User: The target is a DUF2642 domain-containing protein from Bacillaceae.

Target sequence: MNVKDFRRAAKRLLERQVVVDTTNQTYEGRLRAVEKDYITLCVMSCDHKYNEQIIIRIAEIVALSTL

Starting antibody Fv, with heavy (HC) and light (LC) chains each numbered sequentially: VH: EVQLVQSGAEVKKPGASVKVSCKASGYTFTNQRIHWVRQAPGQGLEWIGGINALFGYAKYRRKFQGRVTMTADTSTSTVYMELSSLRSEDTAVYYCTRPDESKPSSSPKYWGQGTLVTVSS VL: DVQVTQSPSSLSASVGDRVTITCRSSQSLYAGYGYNYLSWYLHKPGKAPQLLIYGISNRASGVPDRFSGSGSGTDFTLTISSLQPEDFATYYCLQRLGGPFTFGQGTKVEIK

Predicted structure:
């Protein structure tokens, strides 16, 4: 799946709880943003600013799944 | 309504391989994973692995790594599980299953009817 | 890998009894947002497993009120408040964290 098609599919999942598989590990969290070359995932309660978000490069993502 | 229809029972000899199919009907594939779970006679339920059909990405229980392959054919809405180097302890009913997409804590809800695989000499 | 242990392995009880089954995981089931990835299944011979409880305490559609789930951290409980003849089955907890599923070994409930 190319980056453009990935971004389009991922944007439909904004604010959903998702599982992100990368080459090295798997992340779970709420999908907060889909940017040009990365996504942001809220992996802890986001009631304390964006310090609880992680950034995942789209190039490292091998799968994006809903729960 | 989500329906998962599996291929029929199989009888195999030790050392052979088996490939079980699971056809999703009434919808197209989603970002949900389709999982495979088995139960050997007198044993509990055992997760084998799962596949995200849209990405072609599968993850396997360590015990099966190297002997199991999960694939998908999006054109037919079918996923497959192939188990190689079969042993008598692989005799089991094999189920495909998927979560309800609409729930955040998506536990497997929809199950195939099961496929009996018998491995005997 | 997360390990999940159920107790007891089996039990016998009479119709109307309160039955309690426990499930203990080797690590906490919270995944950041307080989401709880523990569920309970009922399994009868010749049938596919049936989801009873998801997210620790939520009954699946069509599941009678006598089934309830509770717990936190690593310790979880399925309770059947008044056992019925149709509740003869094997019960499994299922833990999910990240991607892998881990079933408990099962609890066979026999009606006296």
């Amino acid at each position: 799946m190319n980056v453009k098609d990935f971004r389009r599919a991922a944007k439909r999942l904004l604010e959903r709880q998702v599982v992100v598989d990368t080459t090295n590990q798997t992340y779970e969290g709420r999908l907060r943003a889909v940017e040009k070359d990365y996504i942001t995932l809220c992996v802890m309660s986001c009631d304390h600013k964006y310090n609880e978000q992680i950034i995942i490069r789209i190039a490292e993502i091998v799968a994006l799944s809903t729960l | 309504e989500v329906q998962l229809v599996q291929s029929g029972a199989e009888v195999k000899k030790p050392g052979a391989s088996v490939k079980v199919s699971c056809k999703a009907s009434g919808y197209t594939f989603t970002n949900q994973r389709i999982h495979w779970v088995r139960q050997a006679p007198g044993q509990g339920l055992e997760w084998i692995g799962g596949i995200n059909a849209l990405f072609g990405y599968a993850k396997y229980r360590r015990k099966f790594q190297g002997r199991v392959t999960m694939t998908a054919d999006t054109s037919t809405s079918t996923v497959y599980m192939e188990l190689s180097s079969l042993r008598s302890e692989d005799t089991a009913v094999y189920y495909c299953t998927r979560p309800d997409e609409s729930k955040p804590s998506s536990s497997p809800k929809y199950w195939g009817q099961g496929t009996l695989v018998t491995v005997s000499s | 890998d997360v390990q999940v242990t159920q107790s007891p392995s089996s039990l016998s009880a009479s119709v109307g009894d309160r039955v309690t089954i426990t499930c203990r995981s080797s690590q906490s089931l919270y995944a950041g947002y307080g989401y709880n990835y523990l569920s309970w299944y009922l399994h009868k011979p010749g049938k596919a497993p049936q989801l009873l409880i998801y997210g620790i305490s939520n009954r699946a559609s069509g599941v009678p009120d006598r089934f309830s789930g509770s717990g936190s951290g690593t310790d979880f409980t399925l309770t059947i408040s008044s056992l019925q003849p149709e509740d003869f089955a094997t019960y499994y907890c299922l833990q999910r964290l990240g991607g892998p599923f881990t079933f408990g070994q099962g609890t066979k409930v026999e009606i006296k």

Model: All structures and binding outcomes here are computed predictions, with no experiment behind them.

User: What do HC N31→I and LC R96→N do to the starting baseline?

Model: Computed binding goes down. In the baseline, HC N31 hydrogen-bonds along target L64, S65 and T66, while LC R96 forms a salt bridge with target E28. Isoleucine has no polar side chain and asparagine no charge, so either could hurt, but the variant has no reliable pose to inspect.

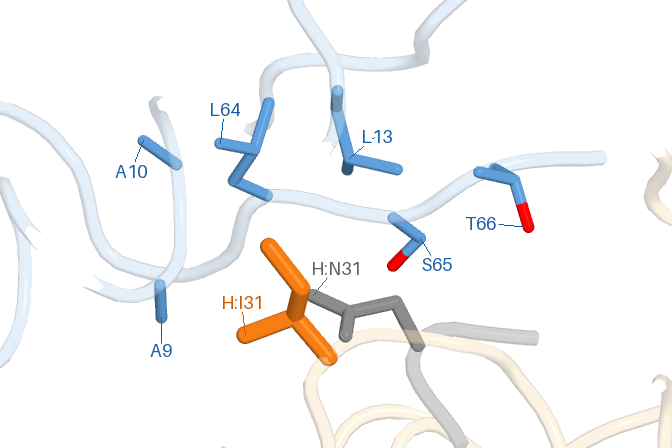
HC N31→I near target L64, S65 and T66, with the old side chain gray, the new one orange and target residues blue. Throughout, dashed lines are the polar contacts of just the one model drawn; a bond that most other predictions lack is treated as absent in the text.

User: What about HC N52→K with HC P104→F?

Model: This variant scores far below the baseline. HC N52 originally hydrogen-bonds to target S65 and the L64 backbone, and HC P104 only grazes target L67. The larger replacements may crowd these sites, though the variant's placement is too uncertain to tell.

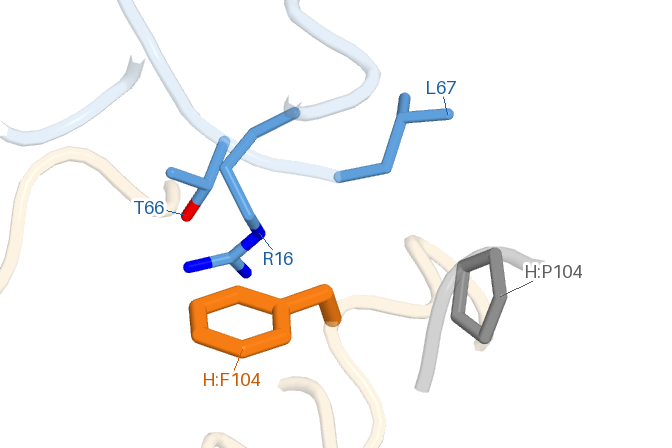
HC P104→F overlaid on the baseline pose, near target R16, T66 and L67.

User: And HC F55→Y with LC Y33→F?

Model: It is expected to be a much weaker binder. Baseline HC F55 rests against target M1, F6, A63 and L64, and LC Y33 against target G29 and V43. One ring gains a hydroxyl, the other loses it, and no dependable pose emerges. Added polarity may suit that greasy HC site poorly, but the mutations cannot be separated.

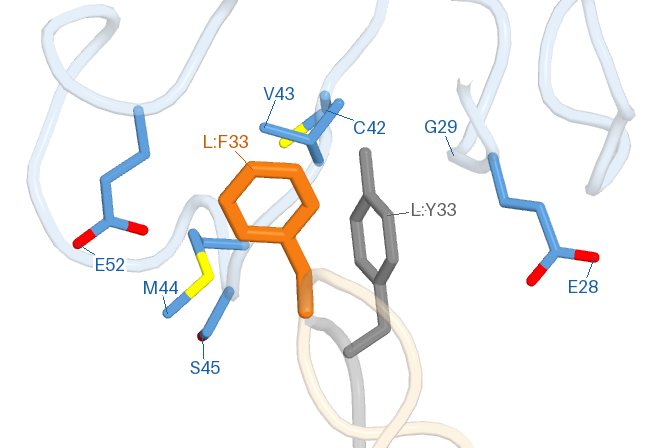
LC Y33→F overlaid on the baseline pose, near target G29, V43 and M44.

User: How do HC Q32→Y and LC Y37→L fare?

Model: They underperform badly in silico. The mutations remove the HC Q32 amide, which bonds to the target L67 backbone, and the LC Y37 side chain, which bonds to target E28 and lies against L67. Those losses may matter, although the new contacts cannot be established.

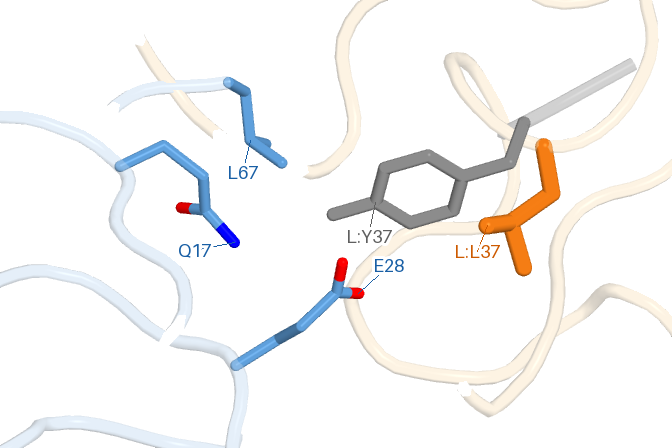
LC Y37→L superimposed on the baseline pose, beside target Q17, E28 and L67.

User: What happens with LC Y33→K and LC Y37→S?

Model: The variant scores below the baseline. These CDR-L1 tyrosines cover target G29 and V43, and E28 and L67, respectively. Flexible lysine and small serine probably cannot replace their broad surfaces, but there is no trustworthy pose to confirm it.

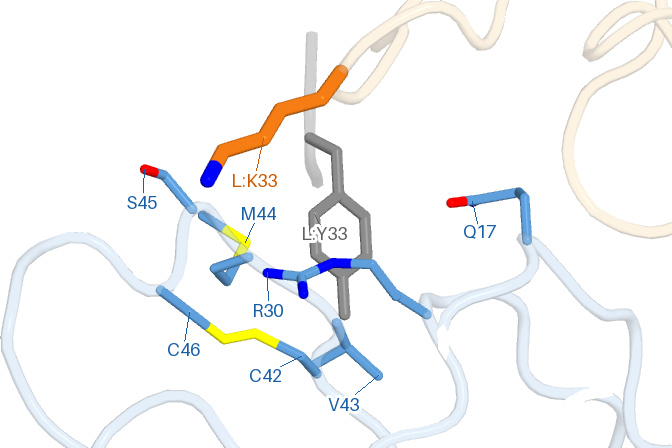
LC Y33→K superimposed on the baseline pose, near target V43, M44 and S45.

User: What about HC N52→A with HC P99→Y?

Model: The modelled interface improves greatly, and this becomes the baseline. HC A52 gives up the asparagine's hydrogen bonds and only brushes target A63 and S65. In CDR-H3, HC Y99 lies against target L67, where proline had no steady contact.

Elsewhere, HC R33 gains contact with target V19 and a hydrogen bond to S65, and the HC N31 backbone gains a bond to target T66. HC Q32 loses its bond to target L67, and HC S106 its packing there. A smaller residue beside the target strand and a larger one at its tail may let the loops settle better, but neither mutation earns the credit alone.

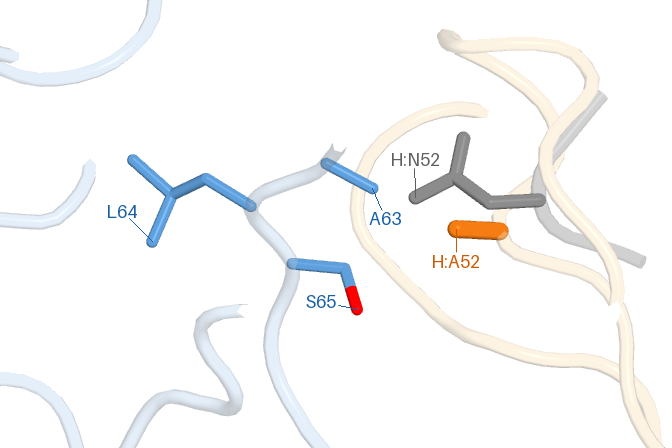
HC N52→A beside target A63, L64 and S65.

User: How does HC F55→Y do with HC Y57→H?

Model: It underperforms the new baseline in silico. HC Y55 keeps the phenylalanine's target partners, M1, F6, A63 and L64, and HC H57 still meets target D21, V62 and A63. The contacts do not explain the drop, though more polar rings may suit this largely nonpolar surface less well.

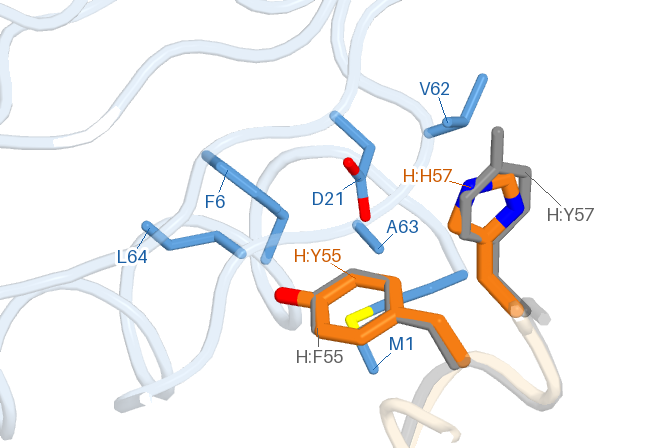
HC F55→Y and HC Y57→H with target M1, F6, D21, V62, A63 and L64.

User: And HC T30→D with HC Q32→H?

Model: Computed binding goes up sharply, so both mutations join the baseline. Where glutamine only skimmed target T66, HC H32 presses against it and forms a hydrogen bond. HC D30 comes just within reach of target R12, whereas threonine had no steady partner. Histidine offers a flat surface together with polar nitrogens, and aspartate may add charge attraction, but their separate shares are unknown.

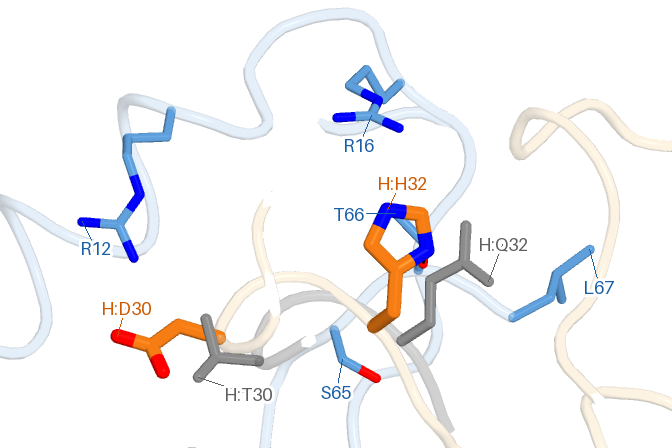
HC Q32→H and HC T30→D near target R12, R16 and T66.

User: What do HC Y57→F and HC E101→Y do?

Model: They give what is expected to be a weaker binder. HC F57 still meets target D21, V62 and A63, and HC Y101 reaches target R16, where glutamate had no stable contact. However, HC R33 loses its bond to the target V19 backbone. That loss, or removing a negative charge near arginine, may outweigh the added packing.

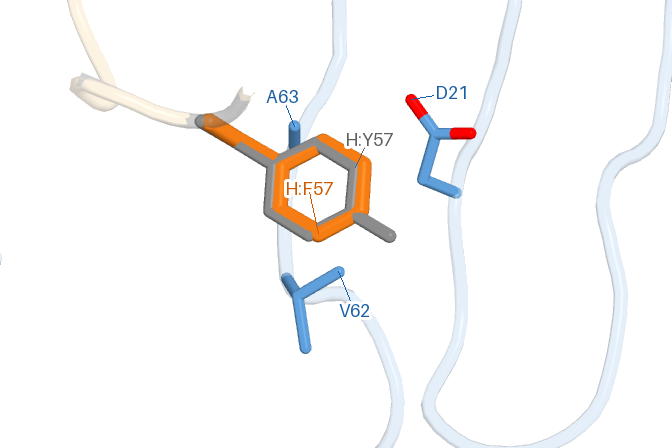
HC Y57→F beside target D21, V62 and A63.

User: What about HC F55→H with LC G98→Y?

Model: The modelled interface deteriorates severely. HC H55 keeps the old neighbours and adds a hydrogen bond to the target L64 backbone. LC Y98 finds no steady partner, where glycine lightly touched target E28 and L67. Perhaps the new bond cannot repay lost hydrophobicity, or CDR-L3 needs glycine's flexibility.

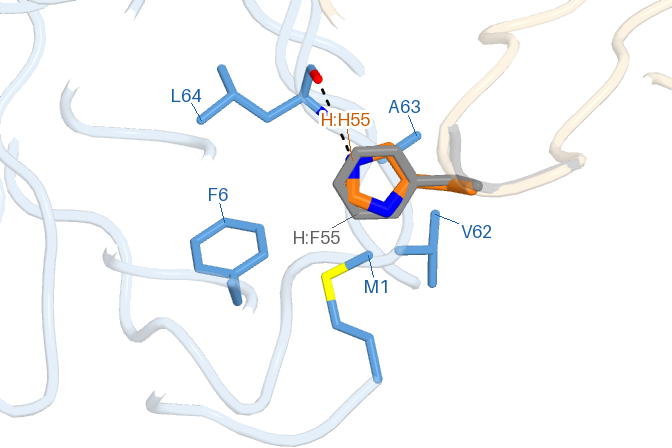
HC F55→H among target M1, F6, A63 and L64.

User: How do HC R33→H and LC G98→S compare?

Model: They score far below the baseline. HC R33 forms a salt bridge with target D21, hydrogen-bonds to S65 and the V19 and T66 backbones, and lies against V19 and L67. Histidine, shorter and mostly neutral, probably cannot span that network. The variant cannot be placed reliably, leaving the effect of LC S98 unclear.

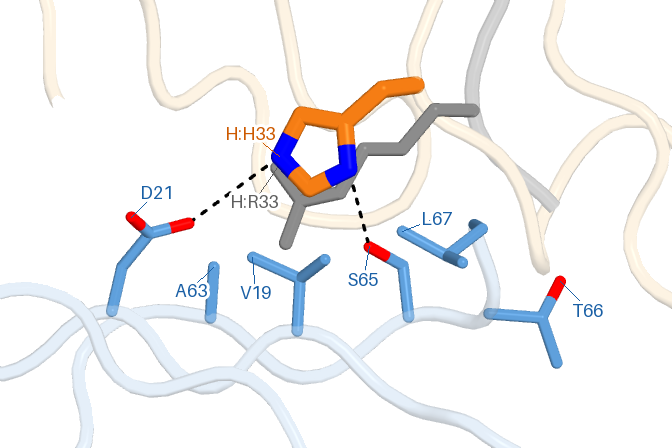
HC R33→H with target V19, D21, S65 and T66.

User: And HC F55→W with HC Y99→P?

Model: Computed binding goes down steeply. HC W55 keeps the phenylalanine's contacts, adding target V62 and a bond to the L64 backbone. The restored HC P99 meets target L67, as tyrosine did. These contacts do not account for the decline; tryptophan may fit awkwardly, or proline may support the loop less well.

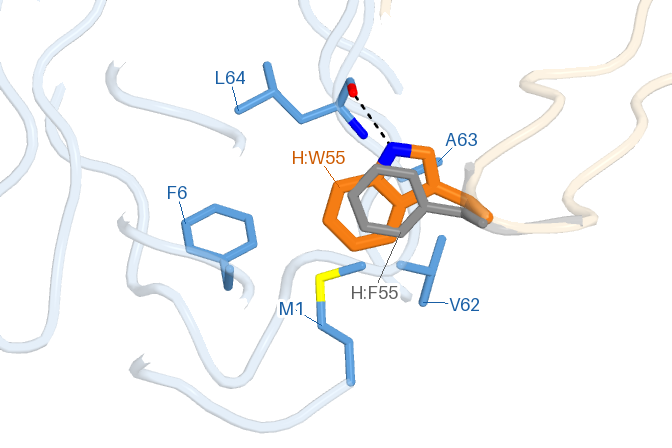
HC F55→W among target M1, F6, V62, A63 and L64.

User: What happens with HC Y57→K and HC S102→L?

Model: The variant underperforms by a wide margin in silico. HC K57 retains target A63 but loses D21 and V62. In the baseline, HC S102 bonds to the target Q17 and L67 backbones and nestles against Q17 and T66; leucine keeps none of this. HC R33 also loses its bond to target V19. Both the ring and the small hydroxyl plausibly matter.

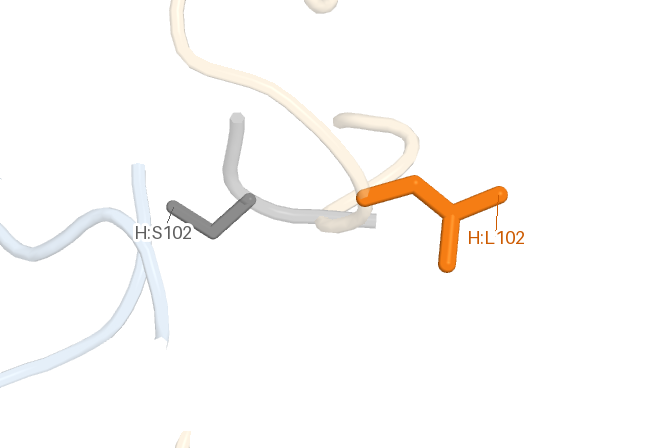
HC S102→L, with the old binder overlaid on the new pose and no target residue near enough to draw.

User: What about HC R33→N with LC Y33→F?

Model: This is expected to be a far weaker binder. Asparagine lacks the charge and reach that HC R33 uses at target D21 and its surroundings. LC Y33, which now rests on target M44, loses its hydroxyl. Losing arginine seems the likelier cause, but no convincing pose supports that inference.

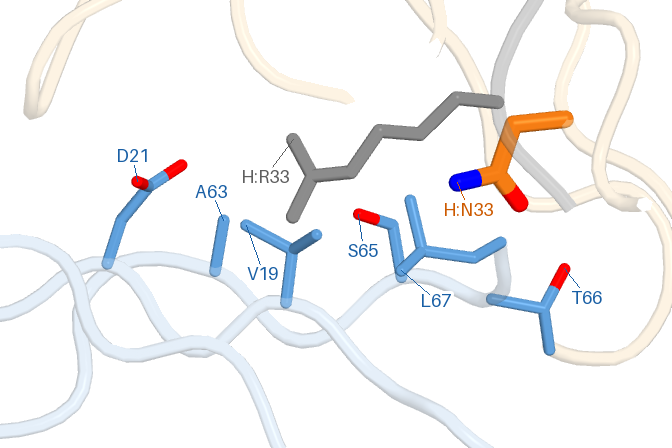
HC R33→N near target V19, D21, S65 and T66.

User: How do HC K59→F and HC P104→Q fare?

Model: Computed binding stays about level, and the baseline is kept. HC F59 loses the lysine's salt bridge to target D21 and hydrogen bond to T26. HC Q104 only brushes target Q17 and E28, where proline sat against Q17, and HC S102 loses its backbone-to-backbone bond with that glutamine. These interactions appear dispensable, unless something unseen compensates.

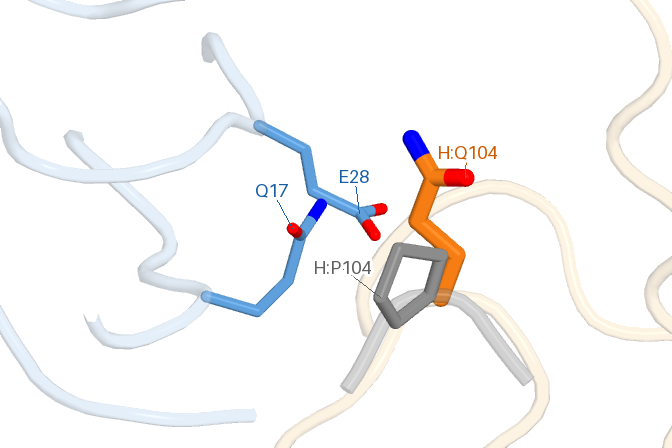
HC P104→Q beside target Q17 and E28.

User: And HC R33→T with HC P104→E?

Model: The modelled interface deteriorates sharply. HC T33 bonds only to target T66, and HC E104 trades packing on target Q17 for a probably repulsive position near D47. The binder shifts: HC A52 meets target S65, and HC L54 and F55 reach target A9. Meanwhile, HC N31 and H32 lose bonds to target T66, and HC L54 leaves target M1. The new packing apparently cannot replace the polar network.

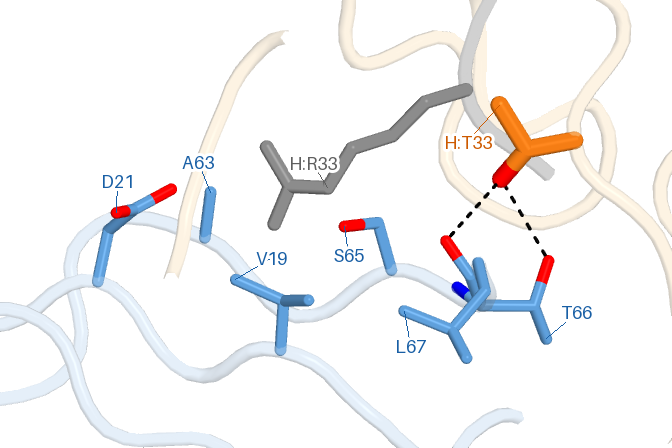
HC R33→T with target V19, D21, S65 and T66.

User: What do HC S106→R and LC G32→S do?

Model: Together they score far below the baseline. HC R106 lies against target Q17 and L67, where serine only grazed L67, but HC S102 loses its bonds to the target Q17 backbone and its contact with T66. LC S32 skims target M44, while glycine also skimmed V43. Arginine may displace HC S102, though losing glycine could also strain CDR-L1.

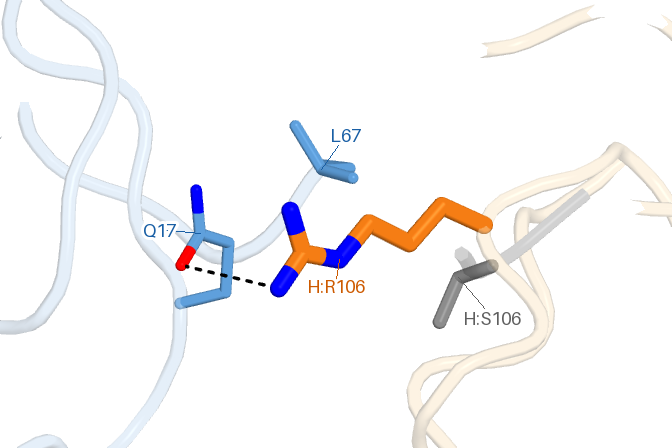
HC S106→R beside target Q17 and L67.

User: What about HC S102→Y with LC G98→K?

Model: Computed binding goes down. Neither new residue holds a steady contact, so the serine's bonds to target Q17 and L67 vanish, along with glycine's light touch on E28 and L67. LC Y33 gains a hydrogen bond to target E52, but HC R33 loses its bond to target V19. Like leucine, tyrosine may be too bulky for the serine's site.

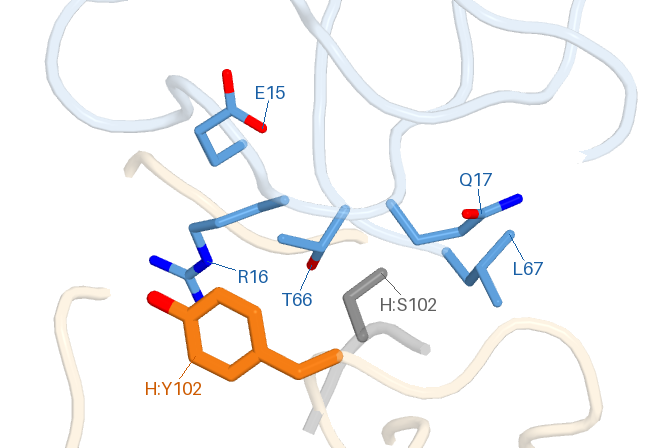
HC S102→Y near target R16, Q17, T66 and L67.

User: Which design comes out best overall?

Model: The one carrying HC T30→D, Q32→H, N52→A and P99→Y, with LC unchanged. It is expected to be a much stronger binder than the start, and its interface is predicted with confidence.

Final sequence: VH: EVQLVQSGAEVKKPGASVKVSCKASGYTFDNHRIHWVRQAPGQGLEWIGGIAALFGYAKYRRKFQGRVTMTADTSTSTVYMELSSLRSEDTAVYYCTRYDESKPSSSPKYWGQGTLVTVSS VL: DVQVTQSPSSLSASVGDRVTITCRSSQSLYAGYGYNYLSWYLHKPGKAPQLLIYGISNRASGVPDRFSGSGSGTDFTLTISSLQPEDFATYYCLQRLGGPFTFGQGTKVEIK

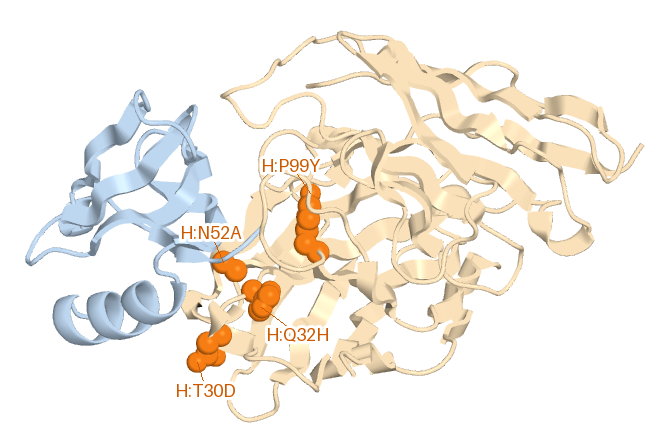
The whole final complex, with the target pale blue, the binder pale orange and side chains that differ from the start as orange spheres.

User: What does this target want from a binder?

Model: The predictions favor polar contacts around target S65, T66 and L67, flanked by aromatic packing. HC R33 supplies the long, positive side chain linking that tail to target V19 and D21. HC N31 and H32 bond to target T66, with acidic HC D30 near target R12, and small HC S102 reaches the target Q17 and L67 backbones.

They also favor phenylalanine at HC 55 on the nonpolar patch around target M1 and F6, tyrosine at HC 57 over target V62 and A63, and small HC A52 paired with aromatic HC Y99. LC R96 provides a positive charge for target E28, while the LC Y33 ring covers target M44.

Variants fare worse in silico when they shorten HC R33, enlarge HC S102 or S106, alter the rings at HC 55 and 57, or replace LC Y33, Y37, R96 or G98, whereas HC K59 appears more tolerant. Because the mutations come in pairs, each preference is an inference. Overall, the predictions favor added contacts that leave the central hydrogen-bond network intact.